# Recognition of cold shock-like protein CspD by an antibody Fv

The target is cold shock-like protein CspD: MDIGIVKWFNNVKGFGFITSDVCEGDIFAHFSEIQAEGYRSLKVGQKVQFELVQGERGASASNITPISEKTL

The starting Fv, with heavy and light chains each numbered sequentially, is: VH: QVQLVQSGAEVKKPGASVKVSCKASGYTFEFDSIHWVRQAPGQGLEWMGRILLLNGYAKYAPRLQDRVTMTRDTSTSTVYMELSSLRSEDTAVYYCARSSILRNSFFDVWGQGTTVTVSS VL: DVVMTQSPLSLPVTLGQPASISCKSSQSLADYGGNSILNWFQQRPGQSPRRLIYKASNRASGVPDRFSGSGSGTDFTLKISRVEAEDVGVYYCMQSLYRPLTFGQGTRLEIK

Here is the predicted structure of the unmutated complex.
């Protein structure tokens, strides 16, 4: 899996963006892809693992998992 | 300031393997990656893959994934690119280059290049 | 893979005259923020590549202002307003939005 850092995430709208060195553009992150129990959200600067999905409209992340430094 | 210093030139026969090193000096931490890019004589640039220094996770260009392996040694800040089953078409200069997630930068530092010659 | 096509592949230029290099991608390089994720590299004879332009139009640190980039989506241009002897080399565009990262074929700039 690739590693990235959350650029920003809007908890009300349920989406945000990840930056990574797998590609230079912003990587779309939707709450439905967050692998966590309960409320699915991310915070600025959070380190994540993810799978890159490339589509016609750009890059997005699937199977988003916070790295070891659990965000509680 | 960061420098990338690569190992010296190599001459190989078809079917052999080559392992090129890229040593980072200065500051290189967990969210930096090393990419490998090669250039055949008189030809353009081809991206080969990259390795993340944090955990050694590597991704390769599909055309090369069966023959290329990238590893790192965190104790020496060194990355290795190994290309197996060499062919004459693999004759090229091999470059390493850095990207940084924290600096949001791509290819901001390049190694000096390593010439690999594959000849019968 | 995203195919990057440069033209011309060979560009003889008189010192002090402008130069222009075209790069076209097989698909849009716009990210979700509307930035075009297109880079230009310069490779002087015998040297490693050096990034000149990132995100289509931003000059990298230390790059002279006679270099400029423009374009968006699939069509991009690198311009040198007045060519100097030190500008001899090969110029590559590269997209860094999609994996694998892909380069154009290169444009060899020579002084005629």
């Amino acid at each position: 899996m690739d590693i990235g850092i959350v650029k920003w995430f809007n908890n009300v709208k349920g989406f945000g963006f990840i930056t990574s060195d797998v590609c230079e553009g912003d990587i779309f992150a939707h709450f439905s892809e967050i692998q966590a129990e309960g409320y699915r959200s991310l915070k600025v600067g959070q380190k994540v693992q993810f799978e890159l999905v490339q589509g016609e409209r750009g890059a997005s992340a699937s199977n988003i998992t916070p790295i070891s430094e659990k965000t509680l | 300031q960061v420098q990338l210093v690569q190992s010296g030139a190599e001459v190989k026969k078809p079917g052999a393997s080559v392992k090129v090193s890229c040593k980072a000096s200065g500051y290189t931490f967990e969210f930096d990656s090393i990419h490998w890019v090669r250039q055949a004589p008189g030809q353009g640039l081809e991206w080969m893959g990259r390795i993340l220094l944090l955990n050694g996770y590597a991704k390769y260009a599909p055309r090369l994934q069966d023959r290329v392996t990238m590893t790192r040694d965190t104790s020496t800040s060194t990355v290795y690119m190994e290309l197996s089953s060499l062919r004459s078409e693999d004759t090229a200069v091999y470059y390493c280059a850095r990207s940084s997630i924290l600096r949001n930068s791509f290819f901001d530092v390049w190694g000096q290049g390593t010439t690999v010659t594959v000849s019968s | 893979d995203v195919v990057m096509t440069q033209s011309p592949l060979s560009l003889p230029v008189t010192l002090g005259q402008p130069a222009s290099i075209s790069c076209k991608s097989s698909q849009s390089l716009a990210d979700y923020g509307g930035n075009s994720i297109l880079n230009w590299f310069q490779q002087r004879p015998g040297q490693s590549p050096r990034r000149l332009i990132y995100k289509a139009s931003n000059r990298a640190s230390g790059v002279p202002d006679r270099f400029s980039g423009s374009g968006s989506g699939t069509d991009f241009t690198l311009k040198i307003s007045r060519v100097e002897a030190e500008d001899v080399g090969v110029y590559y565009c590269m997209q860094s939005l999609y994996r694998p990262l892909t380069f154009g074929q290169g444009t060899r700039l020579e002084i005629k």

All structures and binding effects described here are computed rather than measured.

## CDR-L3 and the heavy chain around target Glu24

The light serine 96 to threonine candidate has an estimated affinity higher than that of the starting design. At this CDR-L3 position, both residues hydrogen-bond to target Glu24 through backbone and side chain, so the contacts do not explain the gain. The candidate becomes the current lead.

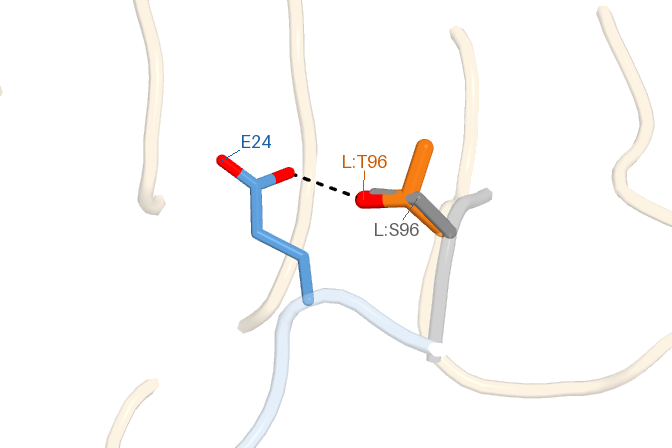
Light serine 96 (gray) to threonine (orange), with target Glu24 in blue. These views use one predicted model apiece and draw its polar contacts as dashes; a bond that most other predictions lack is treated as absent in the text.

Following heavy phenylalanine 31 to leucine and heavy phenylalanine 106 to tryptophan, the target is predicted to be bound better than by the current lead. In CDR-H1, position 31 trades target Ile3 and Lys47 for Ile5. In CDR-H3, the larger ring still rests on target Asp21, Cys23 and Glu24, perhaps covering them more fully. Salt bridges to target Asp2 are lost elsewhere. Both substitutions are carried forward, though neither can be credited alone.

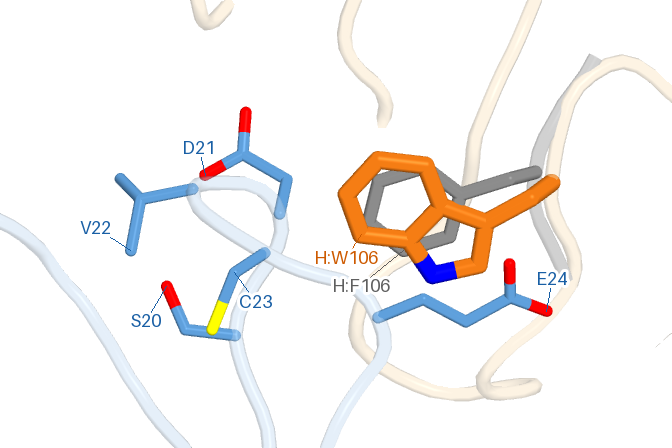
Heavy phenylalanine 106 to tryptophan, with target Ser20 through Glu24.

## The light chain near target Phe17, Asp26 and Gln54

According to the model, light tyrosine 32 to phenylalanine likely has no effect on binding. Either ring in CDR-L1 lies against target Phe17, Phe28 and Arg57 through Ser60, suggesting that the hydroxyl adds little. The current lead keeps tyrosine.

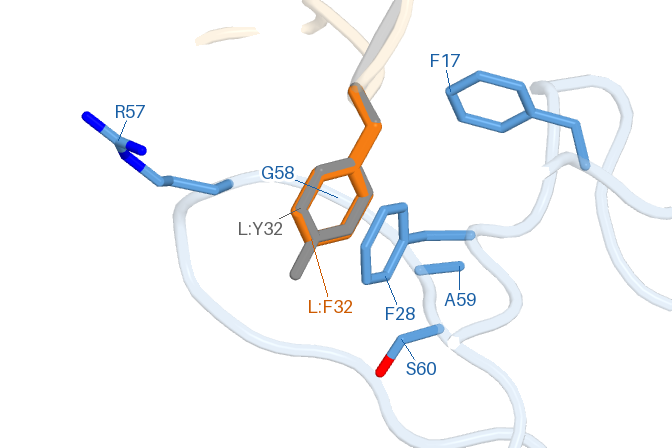
Light tyrosine 32 to phenylalanine, with target Phe17, Phe28 and Arg57 through Ser60.

There is reason to expect that light tyrosine 32 to glycine makes binding weaker. The ring's broad contact shrinks to a glancing approach to target Phe17 and Asp26. Glycine presumably leaves the target's aromatic patch uncovered, and it is not adopted.

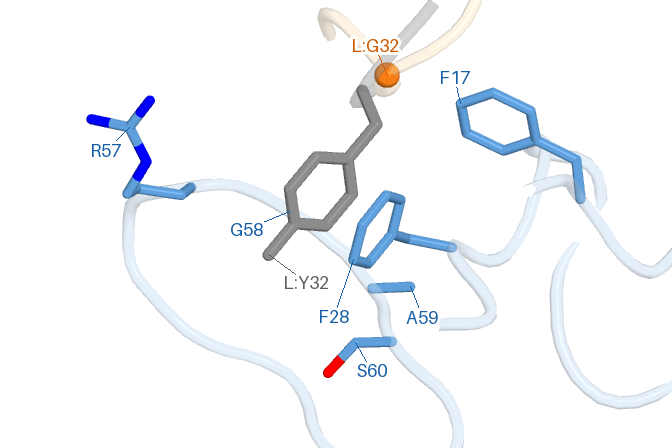
Light tyrosine 32 to glycine, with target Phe17, Phe28 and Arg57 through Ser60.

Light glycine 33 to serine, together with light arginine 99 to leucine, is expected to strengthen the complex. Where glycine only grazes target Phe17, serine meets target Asp26 and hydrogen-bonds to it. Light Leu99 in CDR-L3 preserves a backbone hydrogen bond to target Gln54, and heavy Arg50 regains its salt bridge with target Asp2. The new polar contacts may account for the gain, but the substitutions are not tested apart. Both enter the current lead.

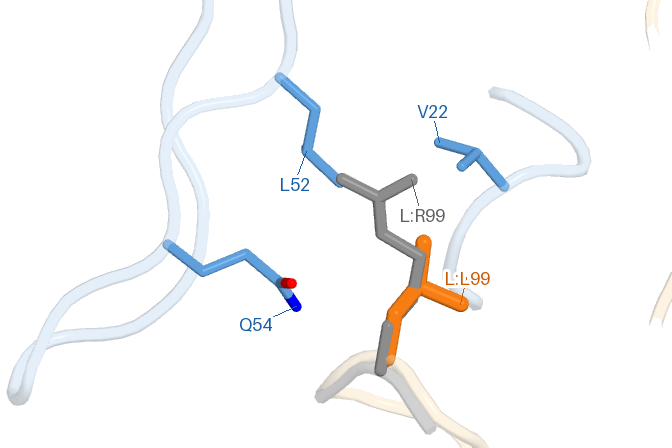
Light arginine 99 to leucine, with target Val22, Leu52 and Gln54.

Combining light tyrosine 32 to glycine with light serine 33 to glycine leaves the Fv a weaker binder in the prediction. CDR-L1 gives up both its aromatic packing and the serine's hydrogen bond to target Asp26. The result agrees with the earlier removal of the ring alone, and the current lead stands.

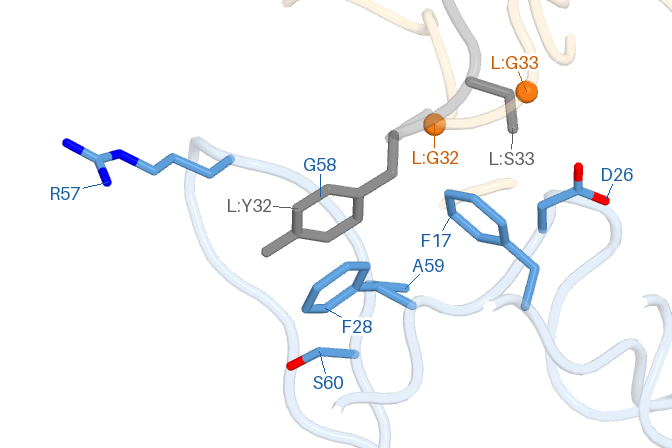
Light tyrosine 32 and serine 33 each to glycine, with target Phe17, Asp26, Phe28 and Arg57 through Ser60.

The candidate with heavy leucine 102 to proline and light tyrosine 32 to aspartate has an estimated affinity far below that of the current lead. Heavy Pro102 still touches target Ile5, but light Asp32 retains only target Phe17 from the ring's footprint, and light Tyr98 loses its hold on target Gly55 and Gly58. A carboxylate probably suits the aromatic patch poorly, while proline may strain CDR-H3. Their shares cannot be separated, and both are set aside.

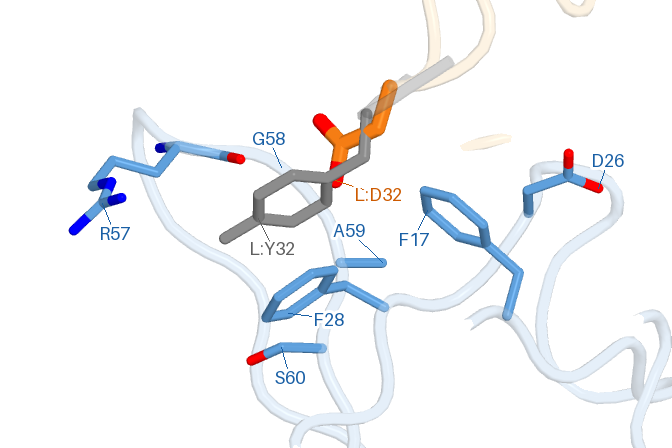
Light tyrosine 32 to aspartate, with target Phe17, Asp26, Phe28 and Arg57 through Ser60.

## The target's Val22–Gly25 loop and amino terminus

Following light leucine 101 to phenylalanine, the target is predicted to be bound better than by the current lead. Leucine at this CDR-L3 position makes no lasting target contact, whereas the longer phenylalanine reaches target Val22. The added hydrophobic contact is a plausible cause, although others shift too, including a new hydrogen bond from light Tyr98 to the backbone of target Glu56. The substitution is carried forward.

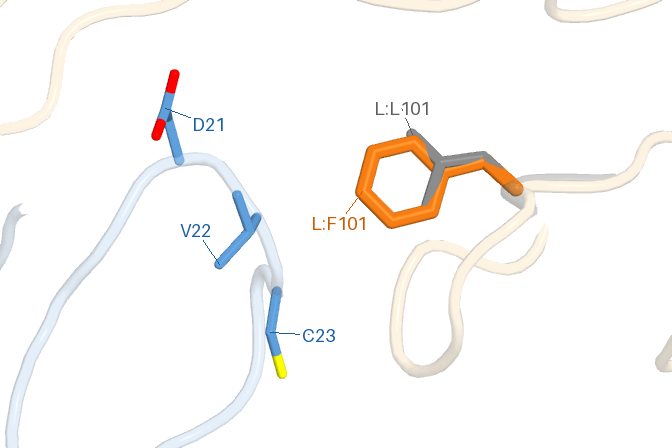
Light leucine 101 to phenylalanine, with target Asp21, Val22 and Cys23.

According to the model, light isoleucine 37 to histidine with light asparagine 39 to arginine likely diminishes binding. In CDR-L1, histidine stays against target Glu24 and Gly25, and arginine replaces a hydrogen bond to Glu24 with a salt bridge. Meanwhile, heavy-chain contacts with target Ile5, Thr19 and Ser20 drop away. The bulkier pair may displace the target enough to outweigh the charge pairing, and neither is kept.

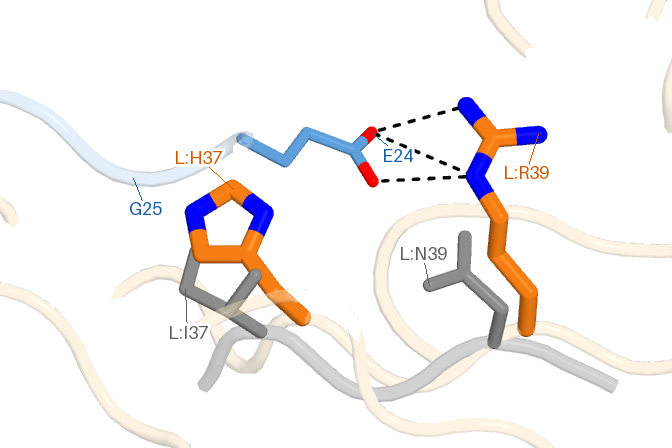
Light isoleucine 37 to histidine and asparagine 39 to arginine, with target Glu24 and Gly25.

There is reason to expect that heavy tyrosine 57 to asparagine makes binding neither stronger nor weaker. The CDR-H2 ring leans on target Met1, which asparagine scarcely reaches, and heavy Lys59 picks up a contact with target Val22. Packing at the target's terminus appears dispensable, but the current lead is unchanged.

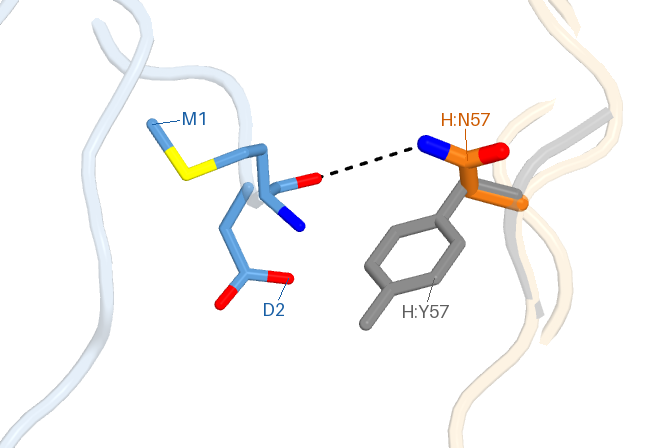
Heavy tyrosine 57 to asparagine, with target Met1 and Asp2.

Light isoleucine 37 to tryptophan is expected to weaken the complex. The indole meets target Glu24 and Gly25 as isoleucine does, but light Asn39 loses its hydrogen bond to target Glu24, and light Ser33 its packing against target Asp26. The large ring seems to disturb its neighbors without reaching new target residues, so isoleucine stays.

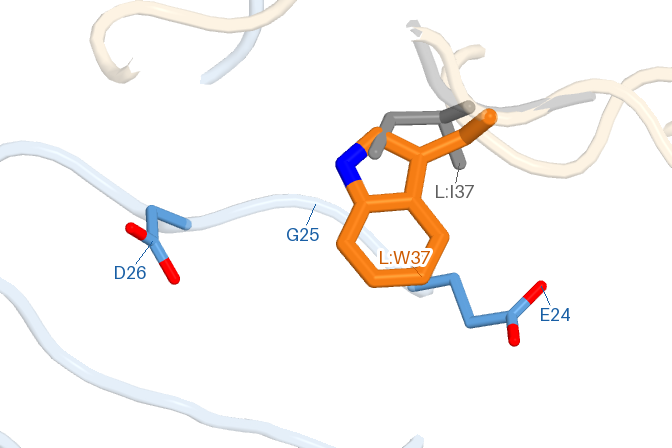
Light isoleucine 37 to tryptophan, with target Glu24, Gly25 and Asp26.

## The target's Gln54–Ser60 segment and acidic loop

Light tyrosine 32 to phenylalanine, now made in the current lead, leaves the Fv an equally good binder in the prediction. The ring keeps its contacts apart from target Ser60, again suggesting that aromatic surface matters more than the hydroxyl. Tyrosine is retained.

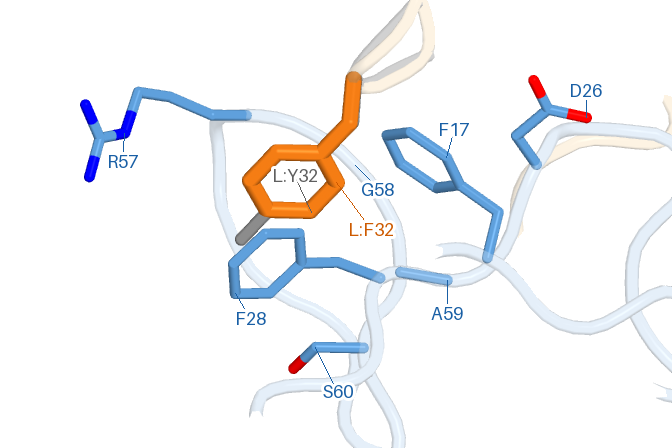
Light tyrosine 32 to phenylalanine, with target Phe17, Asp26, Phe28 and Arg57 through Ser60.

The candidate with heavy tryptophan 106 to asparagine and light tyrosine 98 to threonine has an estimated affinity close to that of the current lead. In CDR-L3, threonine only brushes target Gln54 and lacks the tyrosine's hydrogen bonds to the target backbone at Gly55, Glu56 and Gly58. Heavy Asn106 loses target Cys23 but hydrogen-bonds to Glu24, while heavy His35 gains a hydrogen bond to target Asp21. Gains on one loop may offset losses on the other. Neither substitution is adopted.

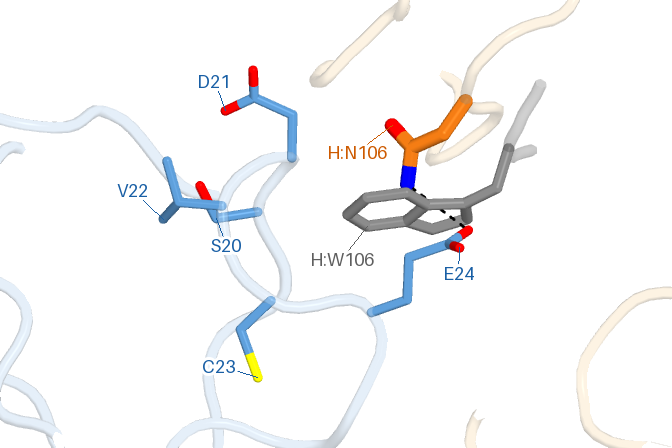
Heavy tryptophan 106 to asparagine, with target Ser20 through Glu24.

Following heavy serine 100 to aspartate and light asparagine 35 to aspartate, the target is predicted to be bound about as well as by the current lead. The CDR-H3 position has no persistent target contact in either form, and the CDR-L1 position loses only a faint one with target Asp26. Both new charges probably lie too far out to matter, and the current lead stands.

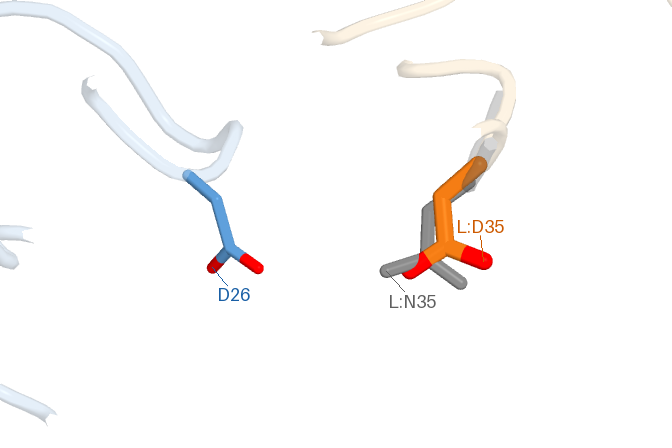
Light asparagine 35 to aspartate, with target Asp26.

According to the model, light threonine 96 to isoleucine with light phenylalanine 101 to leucine likely diminishes binding. Isoleucine lies against target Cys23 and Glu24 and keeps the backbone hydrogen bond, but offers no hydroxyl to Glu24, which also loses its salt bridge with light framework Arg51. Leucine hardly reaches target Val22, undoing an earlier favorable change. Either loss could contribute, and the pair is discarded.

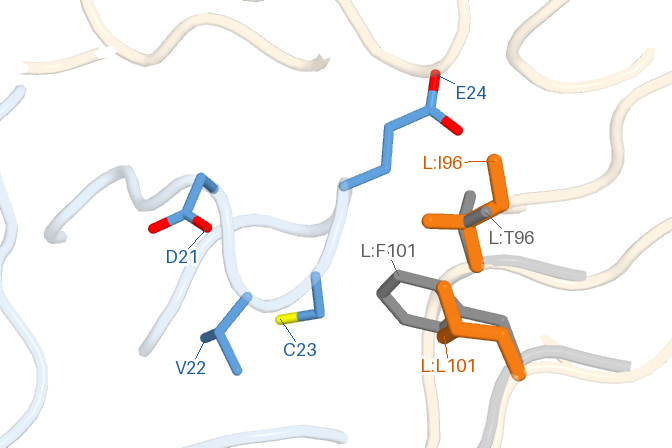
Light threonine 96 to isoleucine and phenylalanine 101 to leucine, with target Asp21 through Glu24.

There is reason to expect that light asparagine 39 to lysine with light tyrosine 98 to leucine makes binding weaker. Lysine turns the hydrogen bond with target Glu24 into a salt bridge. Leucine still meets target Gln54 but forfeits the tyrosine's bonds to the target backbone. As in the light Arg39 candidate, heavy-chain contacts with target Ile5 and Thr19 disappear, hinting that a long cation fits poorly here, though neither cation is tested alone. The current lead stays.

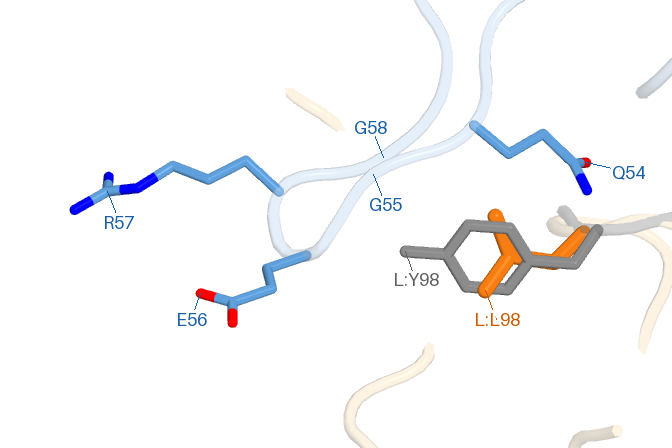
Light tyrosine 98 to leucine, with target Gln54 through Gly58.

## The whole interface

The best design is the candidate that introduces light Phe101. It also carries heavy Leu31 and Trp106 and light Ser33, Thr96 and Leu99. Its interface is modelled with confidence, and it is predicted to bind far better than the starting Fv.

Its sequence is: VH: QVQLVQSGAEVKKPGASVKVSCKASGYTFELDSIHWVRQAPGQGLEWMGRILLLNGYAKYAPRLQDRVTMTRDTSTSTVYMELSSLRSEDTAVYYCARSSILRNSWFDVWGQGTTVTVSS VL: DVVMTQSPLSLPVTLGQPASISCKSSQSLADYSGNSILNWFQQRPGQSPRRLIYKASNRASGVPDRFSGSGSGTDFTLKISRVEAEDVGVYYCMQTLYLPFTFGQGTRLEIK

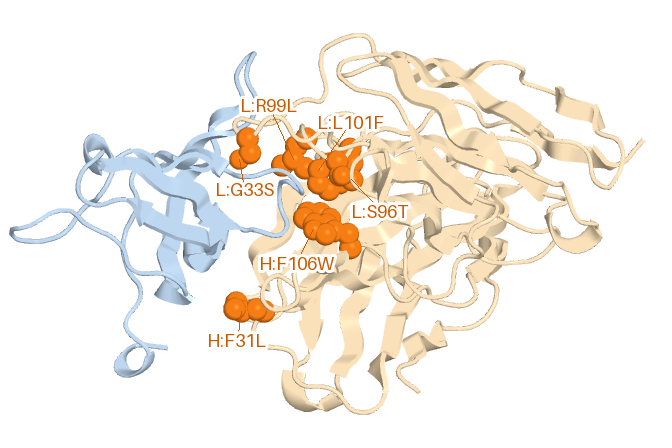
The final complex, with the target pale blue, the Fv pale orange and side chains that differ from the start as orange spheres.

The predictions favor a binder that surrounds the target's acidic Asp21–Asp26 loop with compact hydrogen-bond donors: light Thr96 and Asn39 for target Glu24, and light Ser33 for target Asp26. Heavy Arg50 and light Arg51, never varied, supply countercharges. Aromatic rings are favored at light 32, where tyrosine or phenylalanine covers target Phe17 and Phe28, and at light 101, where phenylalanine reaches target Val22. Heavy Trp106 and light Tyr98 make broad contacts, yet can be replaced together at little predicted cost.

The predictions argue against glycine at light 32 and tryptophan in place of light Ile37. On the less certain evidence of paired substitutions, they also discourage aspartate at light 32, long cations at light 39 and removal of the hydroxyl at light 96.